The target was a DUF3081 domain-containing protein from Gammaproteobacteria, possibly a single domain of the full protein.

Target sequence: MTHHWATRDALLLFDVIVSTGQYSEGARELSGIRAWHDYDGYTCWLSFKDLTLTITFHGGLLIECDHKQTRDEFDQQGRHLLATRKARR

The starting design was a 92-residue minibinder: SSEEKKEKLKAFMQKLVEKDPDLKYEFVFIQKYAFKDLDKFSEEQQEEIIMKHARGLNPELAKLIEELGMSLDEFKEAYKEFAEQLEKELEQ

A model of the two together, with the target as the first chain:
């Protein structure tokens, strides 16, 4: 398993969740991953269990997670959702 | 004229994307998640949000916006047109 995320791929994942996920309590959710953004859109977040991925435009990517197993699950789920996105063409 | 300002802005943004093609994604998602709903903010807040993103993309872009003297509507329209063009390119 790898845990490197390019900002491009994190933004694409964010867009998949927001555009196709179901709204619940201030965020969109798909496959257990929640997505939301700040008032000015400068910061976007993804969460999965205790994992939080923070995307700051022009400022980089930060992943915070207490458990390696959760990180591995997120990486696998995120890659699957991106692969399914490409199949839509 | 207003059309000249918009074309100069789009030409500069096109140059940025040609130097760094990954910027296409940032331009598109900034439109989608930052600029699309700007109308809900005061004009002063809209200017702050626009300039924050412009400086982050490229400090020379922020200078160009100021030098052209673009109104909020002029900038938003030109940016939207450019971002929509990029989105079509990415969907091919």
């Amino acid at each position: 398993m790898t845990h490197h995320w390019a900002t491009r791929d994190a933004l694409l994942l964010f867009d998949v969740i927001v555009s196709t996920g179901q709204y619940s309590e201030g965020a969109r959710e798909l496959s257990g991953i929640r997505a939301w953004h700040d008032y000015d859109g400068y910061t976007c977040w993804l969460s999965f269990k205790d994992l939080t991925l923070t995307i700051t435009f022009h400022g980089g990517l930060l992943i915070e997670c207490d458990h390696k197993q959760t990180r591995d699950e997120f990486d696998q789920q995120g890659r699957h959702l991106l692969a399914t996105r490409k199949a839509r063409r | 004229s207003s059309e000249e300002k918009k074309e100069k802005l789009k030409a500069f943004m096109q140059k940025l994307v040609e130097k760094d093609p990954d910027l296409k994604y940032e331009f598109v998602f900034i439109q989608k998640y930052a600029f699309k709903d700007l109308d809900k903010f005061s004009e002063e807040q809209q200017e702050e949000i626009i300039m924050k993103h412009a400086r982050g993309l490229n400090p020379e872009l922020a200078k160009l916006i100021e030098e052209l003297g673009m109104s909020l509507d002029e900038f938003k329209e030109a940016y939207k047109e450019f971002a929509e063009q990029l989105e079509k390119e990415l969907e091919q």

The site on the target had a helical part, where Leu11, Leu12, Phe14 and Val18 lay among the polar Arg8, Asp15 and Ser19. Its loops contributed Tyr39 through Tyr42, along with Phe57 and His58. The binder faced it mainly with helices 2 and 3. All structures and outcomes here were computed, so the verdicts reflect predicted interfaces rather than measured affinities.

## Design 1: Q85K

Binder Gln85, in helix 5, made no consistent contact with the target. Changing it to lysine was predicted to be tolerated, and the starting design remained the running best. Lysine did not engage the target either, which probably explains the indifference.

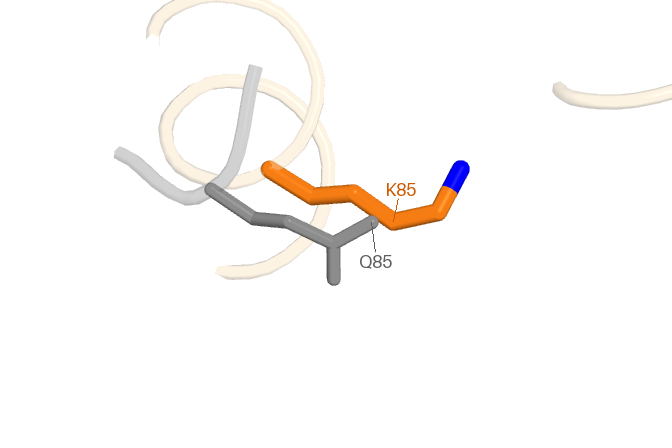
Q85K, with the old side chain gray and the new one orange; target residues, blue in close-ups, are too distant to appear. Throughout, dashed lines are the polar contacts of just the one model drawn; the text counts only contacts that most of the models share.

## Design 2: Y25L

In helix 2, binder Tyr25 lay against target Arg8 and Leu12 and hydrogen-bonded to the arginine. With leucine, the modelled interaction was about as strong, and the edit was not kept. Leu25 still touched both residues but lost the hydrogen bond, and the one from binder Gly56's backbone to target His58 went too. Nonpolar contact seemed sufficient here.

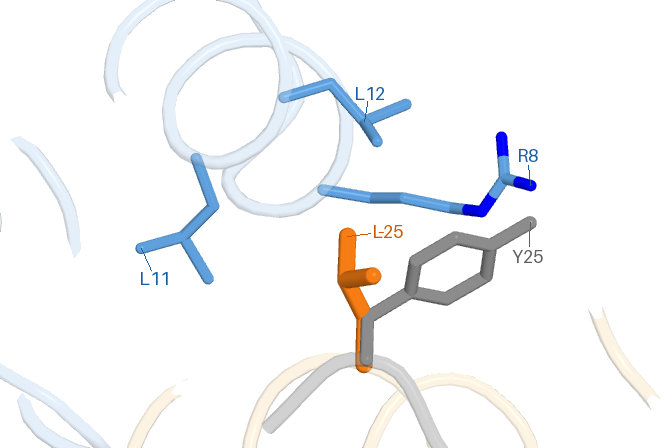
Y25L beside target Arg8, Leu11 and Leu12.

## Design 3: F29W

Binder Phe29, a turn further along helix 2, nestled among target Leu11, Leu12, Asp15 and Phe57. Tryptophan underperformed in silico and was dropped. It kept Leu11 and Phe57 but exchanged Leu12 and Asp15 for target Phe14 and Cys44, suggesting that the larger ring could not sit in the same place.

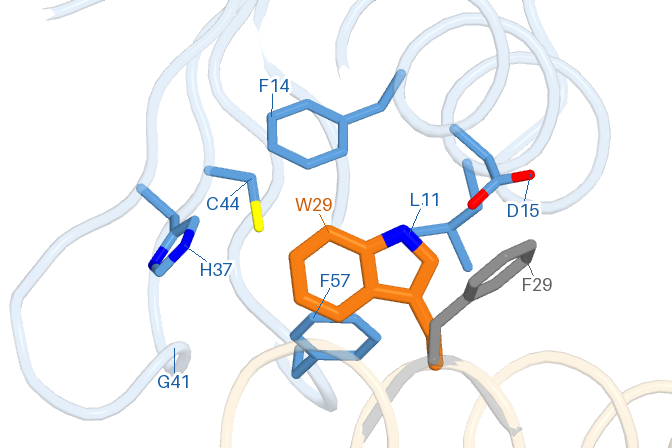
F29W with target residues including Leu11, Phe14, Asp15, Cys44 and Phe57.

## Design 4: F29L

The same Phe29, in its largely hydrophobic niche, became leucine. The modelled interface held level, leaving the running best unchanged. Leu29 retained target Leu11, Asp15 and Phe57 but not Leu12. Elsewhere, binder Lys32 gained a hydrogen bond to target Ser19 and binder His53 met Phe57, while binder Tyr33 left target His37 and the Gly56 hydrogen bond disappeared. A smaller hydrophobe apparently sufficed in this setting.

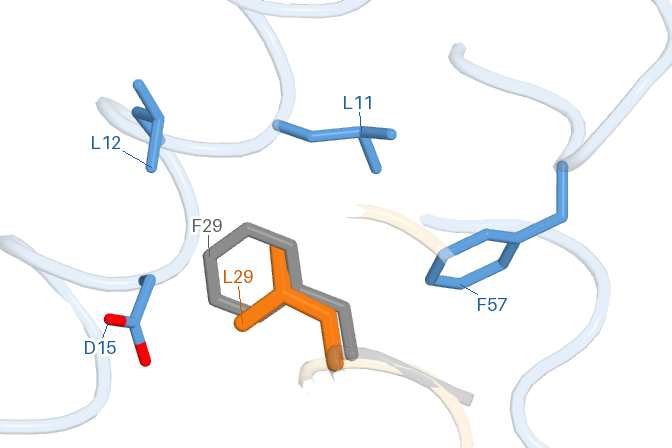
F29L among target Leu11, Leu12, Asp15 and Phe57.

## Design 5: E26P and L57I

Binder Glu26, in helix 2, touched target Phe57 and hydrogen-bonded to target His58, against which binder Leu57 of helix 3 also rested. With proline and isoleucine in their places, the modelled interaction got stronger, and this design became the running best.

Pro26 contacted target Leu11 and Phe57, Ile57 only grazed His58, and the Gly56 hydrogen bond was lost. A compact, uncharged residue may have suited that hydrophobic patch better than glutamate, but the contributions of the two edits could not be separated.

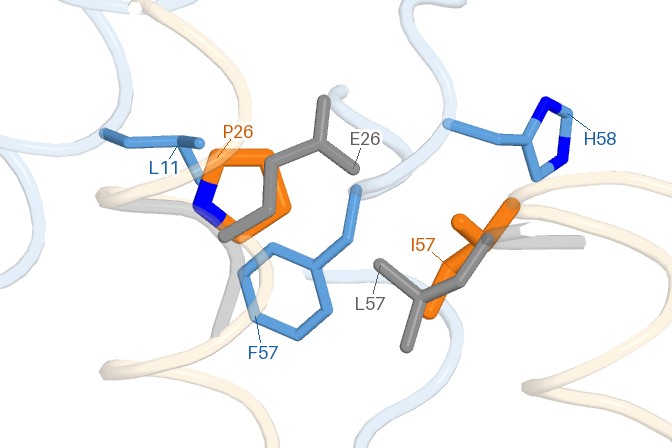
E26P and L57I with target Leu11, Phe57 and His58.

## Design 6: F29L and I49L

Binder Phe29 now touched target Leu11, Asp15 and Phe57, while binder Ile49, in helix 3, lay against target Asp40. Making both leucine was predicted to be damaging, and neither edit was kept. Each leucine had the same partners as its predecessor, so the contacts did not explain the loss. F29L had been tolerated alone, but in another background, so I49L was not necessarily responsible.

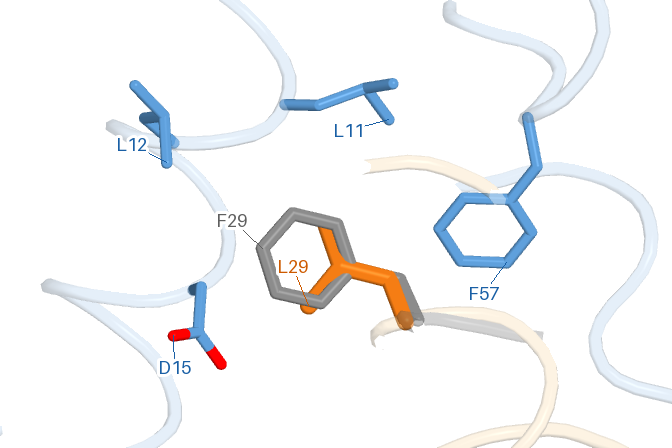
F29L facing target Leu11, Leu12, Asp15 and Phe57.

## Design 7: I30F

Binder Ile30, in helix 2, leaned on target Phe57. On changing it to phenylalanine, the modelled interface deteriorated sharply, and the edit was discarded. The binder could no longer be placed reliably, so there were no new contacts to interpret. The ring may simply have been too bulky.

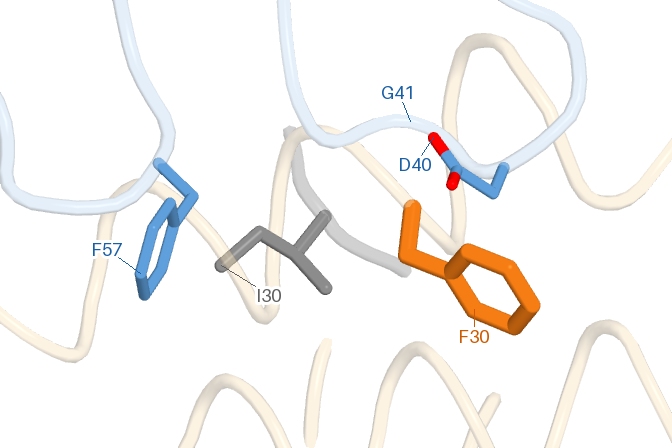
I30F near target Asp40, Gly41 and Phe57.

## Design 8: H53F and G56S

In helix 3, binder His53 hydrogen-bonded to the backbone of target Asp40 and rested against Tyr42, while binder Gly56 brushed Tyr42 and His58. The design with phenylalanine and serine fell far below the running best in silico and was dropped. Its position on the target was uncertain. Phenylalanine cannot make histidine's hydrogen bond, and serine adds bulk where there was none; either could have mattered.

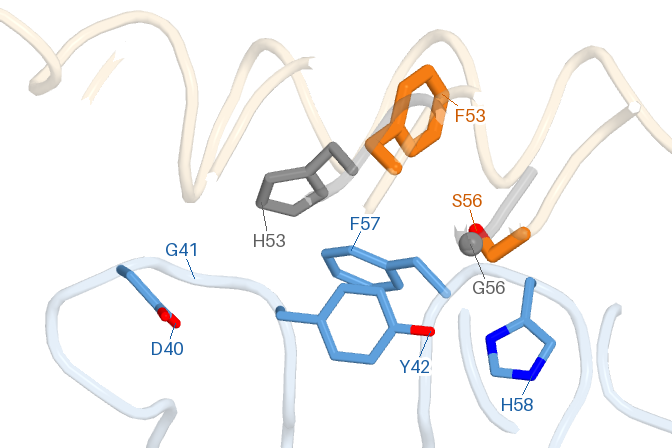
H53F and G56S with target Asp40, Gly41, Tyr42, Phe57 and His58.

## Design 9: P26S

Binder Pro26, in contact with target Leu11 and Phe57, became serine. The modelled interface improved greatly, giving a new running best that carried Ser26 and Ile57.

Ser26 hydrogen-bonded to the backbone of target Phe57. Binder Ala34 regained its starting contact with target Gly41, and Gly56 again bonded to His58. The small hydroxyl side chain probably satisfied a backbone group that neither glutamate nor proline had engaged, and may have let both helices settle better. The Gly56 bond alone was an unlikely explanation, since earlier designs had lost it without evident cost.

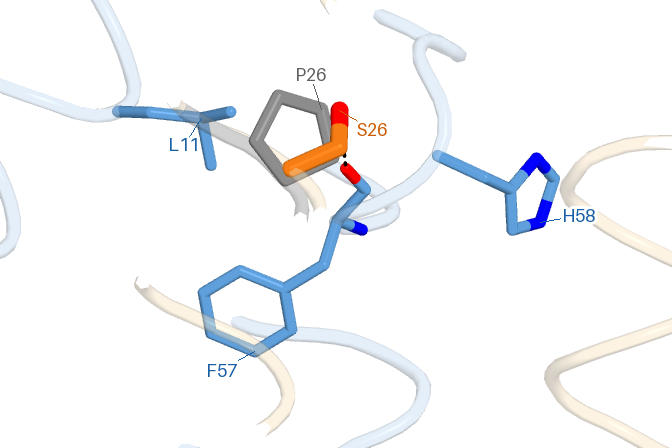
P26S beside target Leu11, Phe57 and His58.

## Design 10: H53N

Binder His53, still bonded to the target's Asp40 backbone and lying against Tyr42, became asparagine. The modelled interaction got much weaker, so histidine stayed. Asn53 made only glancing contact with target Tyr42 and His58, and the hydrogen bond was gone. Together with design 8, this suggested a need for histidine's combination of reach, ring and hydrogen-bond donor.

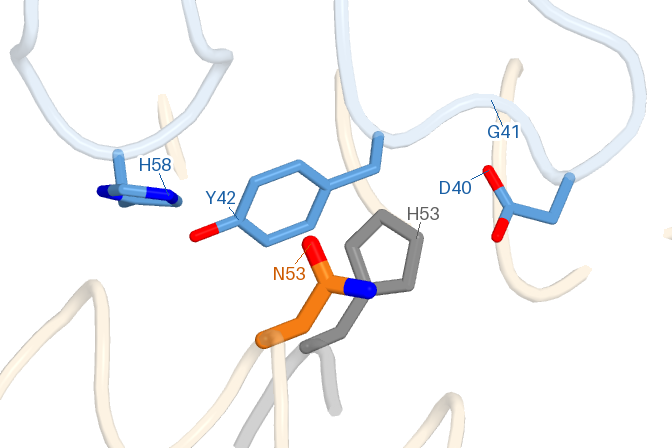
H53N with target Asp40, Gly41, Tyr42 and His58.

## Design 11: A78G

Binder Ala78, in helix 5, had no regular partner on the target. Glycine made little difference in silico and was not adopted. It too stayed out of the interface, and any cost to the helix did not show in the outcome.

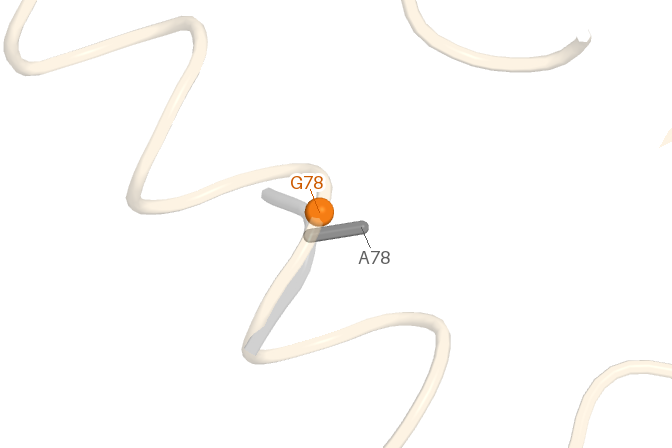
A78G, with no target residue near enough to draw.

## Design 12: F29M and L86V

Binder Phe29 touched target Leu11, Leu12, Asp15 and Phe57, whereas binder Leu86, in helix 5, lay outside the interface. Methionine and valine together were predicted to be tolerated, without displacing the running best. Met29 kept all of the ring's partners, and Val86 acquired none. Flexible and nonpolar, methionine plausibly filled much the same space.

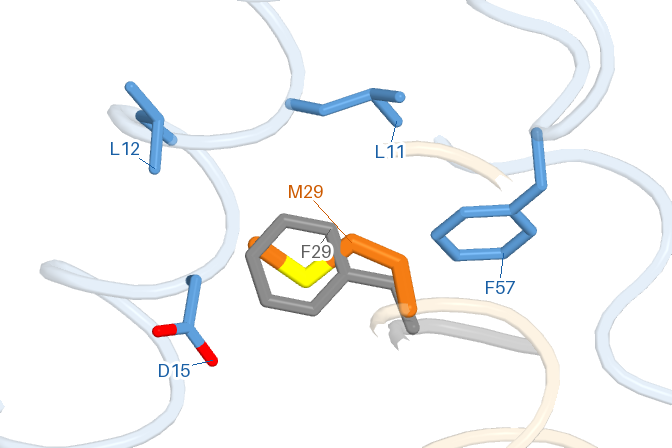
F29M among target Leu11, Leu12, Asp15 and Phe57.

## Design 13: F29K and A34L

Lysine replaced binder Phe29 in that same niche, and leucine replaced helix 2's Ala34, which sat against target Gly41. The pair was predicted to be severely damaging and was rejected. No dependable arrangement of the complex emerged. Burying a charge among leucines, crowding the Gly41 loop, or both could have been the cause.

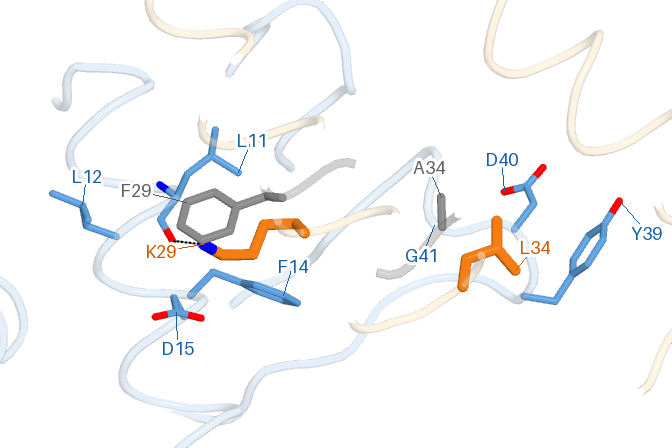
F29K and A34L with target residues including Leu11, Leu12, Asp15 and Gly41.

## Design 14: Q85K

Binder Gln85, still without a lasting target contact, became lysine again, now alongside Ser26 and Ile57. The modelled interaction was essentially unchanged, and glutamine was retained. As before, Lys85 found no partner, presumably being too far from the site.

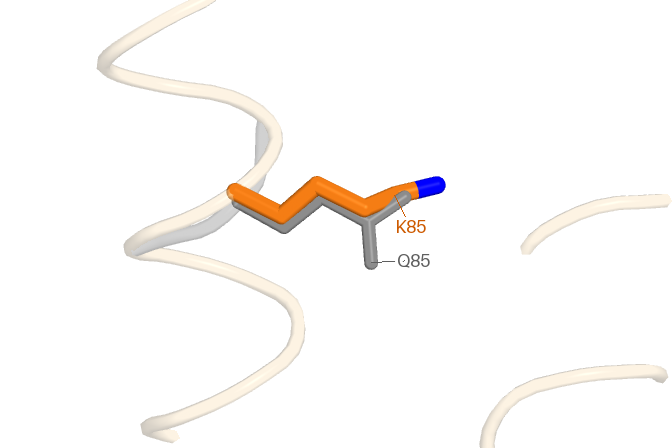
Q85K, with no target residue within drawing distance.

## Design 15: K52L

Binder Lys52, in helix 3, formed a salt bridge with target Asp40 and lay along Tyr42. Leucine underperformed by a wide margin in silico and was not carried forward. It preserved the Tyr42 contact, but the salt bridge and the Gly56 hydrogen bond vanished. The likeliest cost was leaving Asp40 without its countercharge.

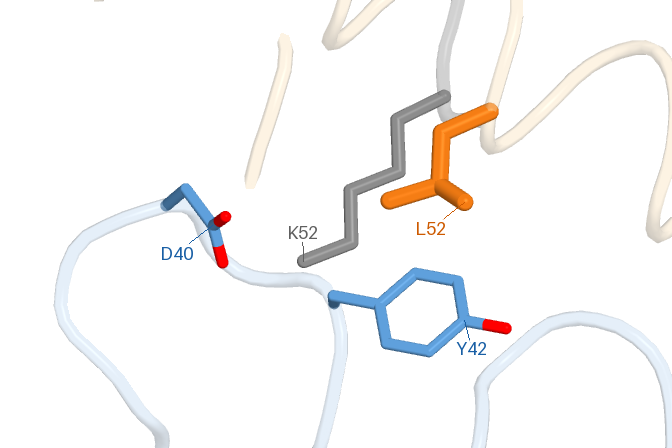
K52L beside target Asp40 and Tyr42.

## Design 16: Y33F and F41Y

Binder Tyr33, in helix 2, contacted target Phe14, Val18 and Phe57 and hydrogen-bonded to Asp15; binder Phe41, in a loop, touched target Tyr39. With the hydroxyl removed from the first ring and one added to the second, the modelled interface deteriorated markedly, and the running best stood.

Phe33 kept its nonpolar contacts but lost the Asp15 bond. Tyr41 stayed against Tyr39 and gained a hydrogen bond to its backbone. Depriving the Asp15 carboxylate of a donor seemed the more plausible cause, although neither edit was tested alone.

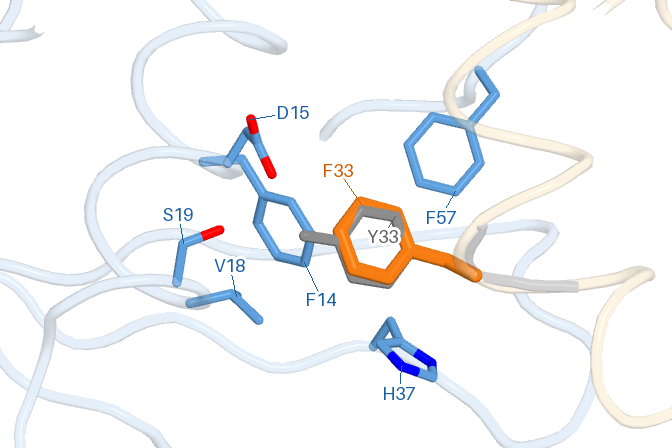
Y33F with target residues including Phe14, Asp15, Val18 and Phe57.

## The final design and the target's preferences

Design 9 was the best overall. It differed from the start only by E26S and L57I, and far outperformed it in silico, with a confidently predicted interface.

Final sequence: SSEEKKEKLKAFMQKLVEKDPDLKYSFVFIQKYAFKDLDKFSEEQQEEIIMKHARGINPELAKLIEELGMSLDEFKEAYKEFAEQLEKELEQ

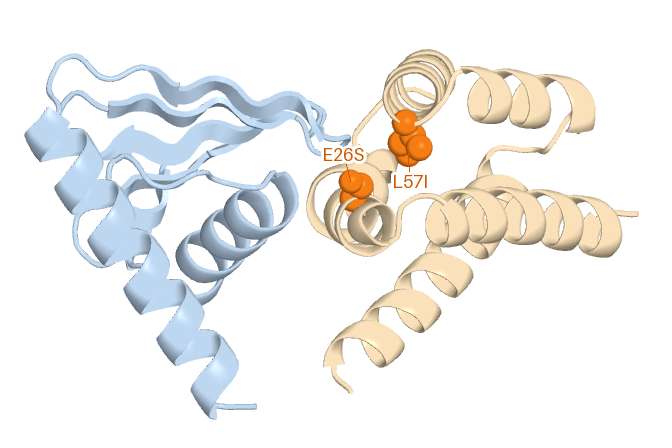
The final complex, with the target pale blue, the binder pale orange and the side chains that differ from the start as orange spheres.

On binder helix 2, the predictions favored serine at 26, bonded to the backbone of target Phe57, and a medium-sized hydrophobe at 29. Phenylalanine or methionine served there, with mixed evidence for leucine, while position 25 accepted tyrosine or leucine. They also favored keeping Ile30 and, less certainly, Tyr33's hydroxyl and the small Ala34. Binder Asp22 and Lys32 formed salt bridges with target Arg8 and Asp15, respectively, but were never edited.

On helix 3, the predictions favored a positive charge at 52 and histidine at 53, addressing the side chain and backbone of target Asp40. They argued against tryptophan at 29, phenylalanine at 30, leucine at 52 and asparagine at 53, and, from a paired edit only, against charge at 29 or bulk at 34. Edits in helix 5 offered no predicted gain.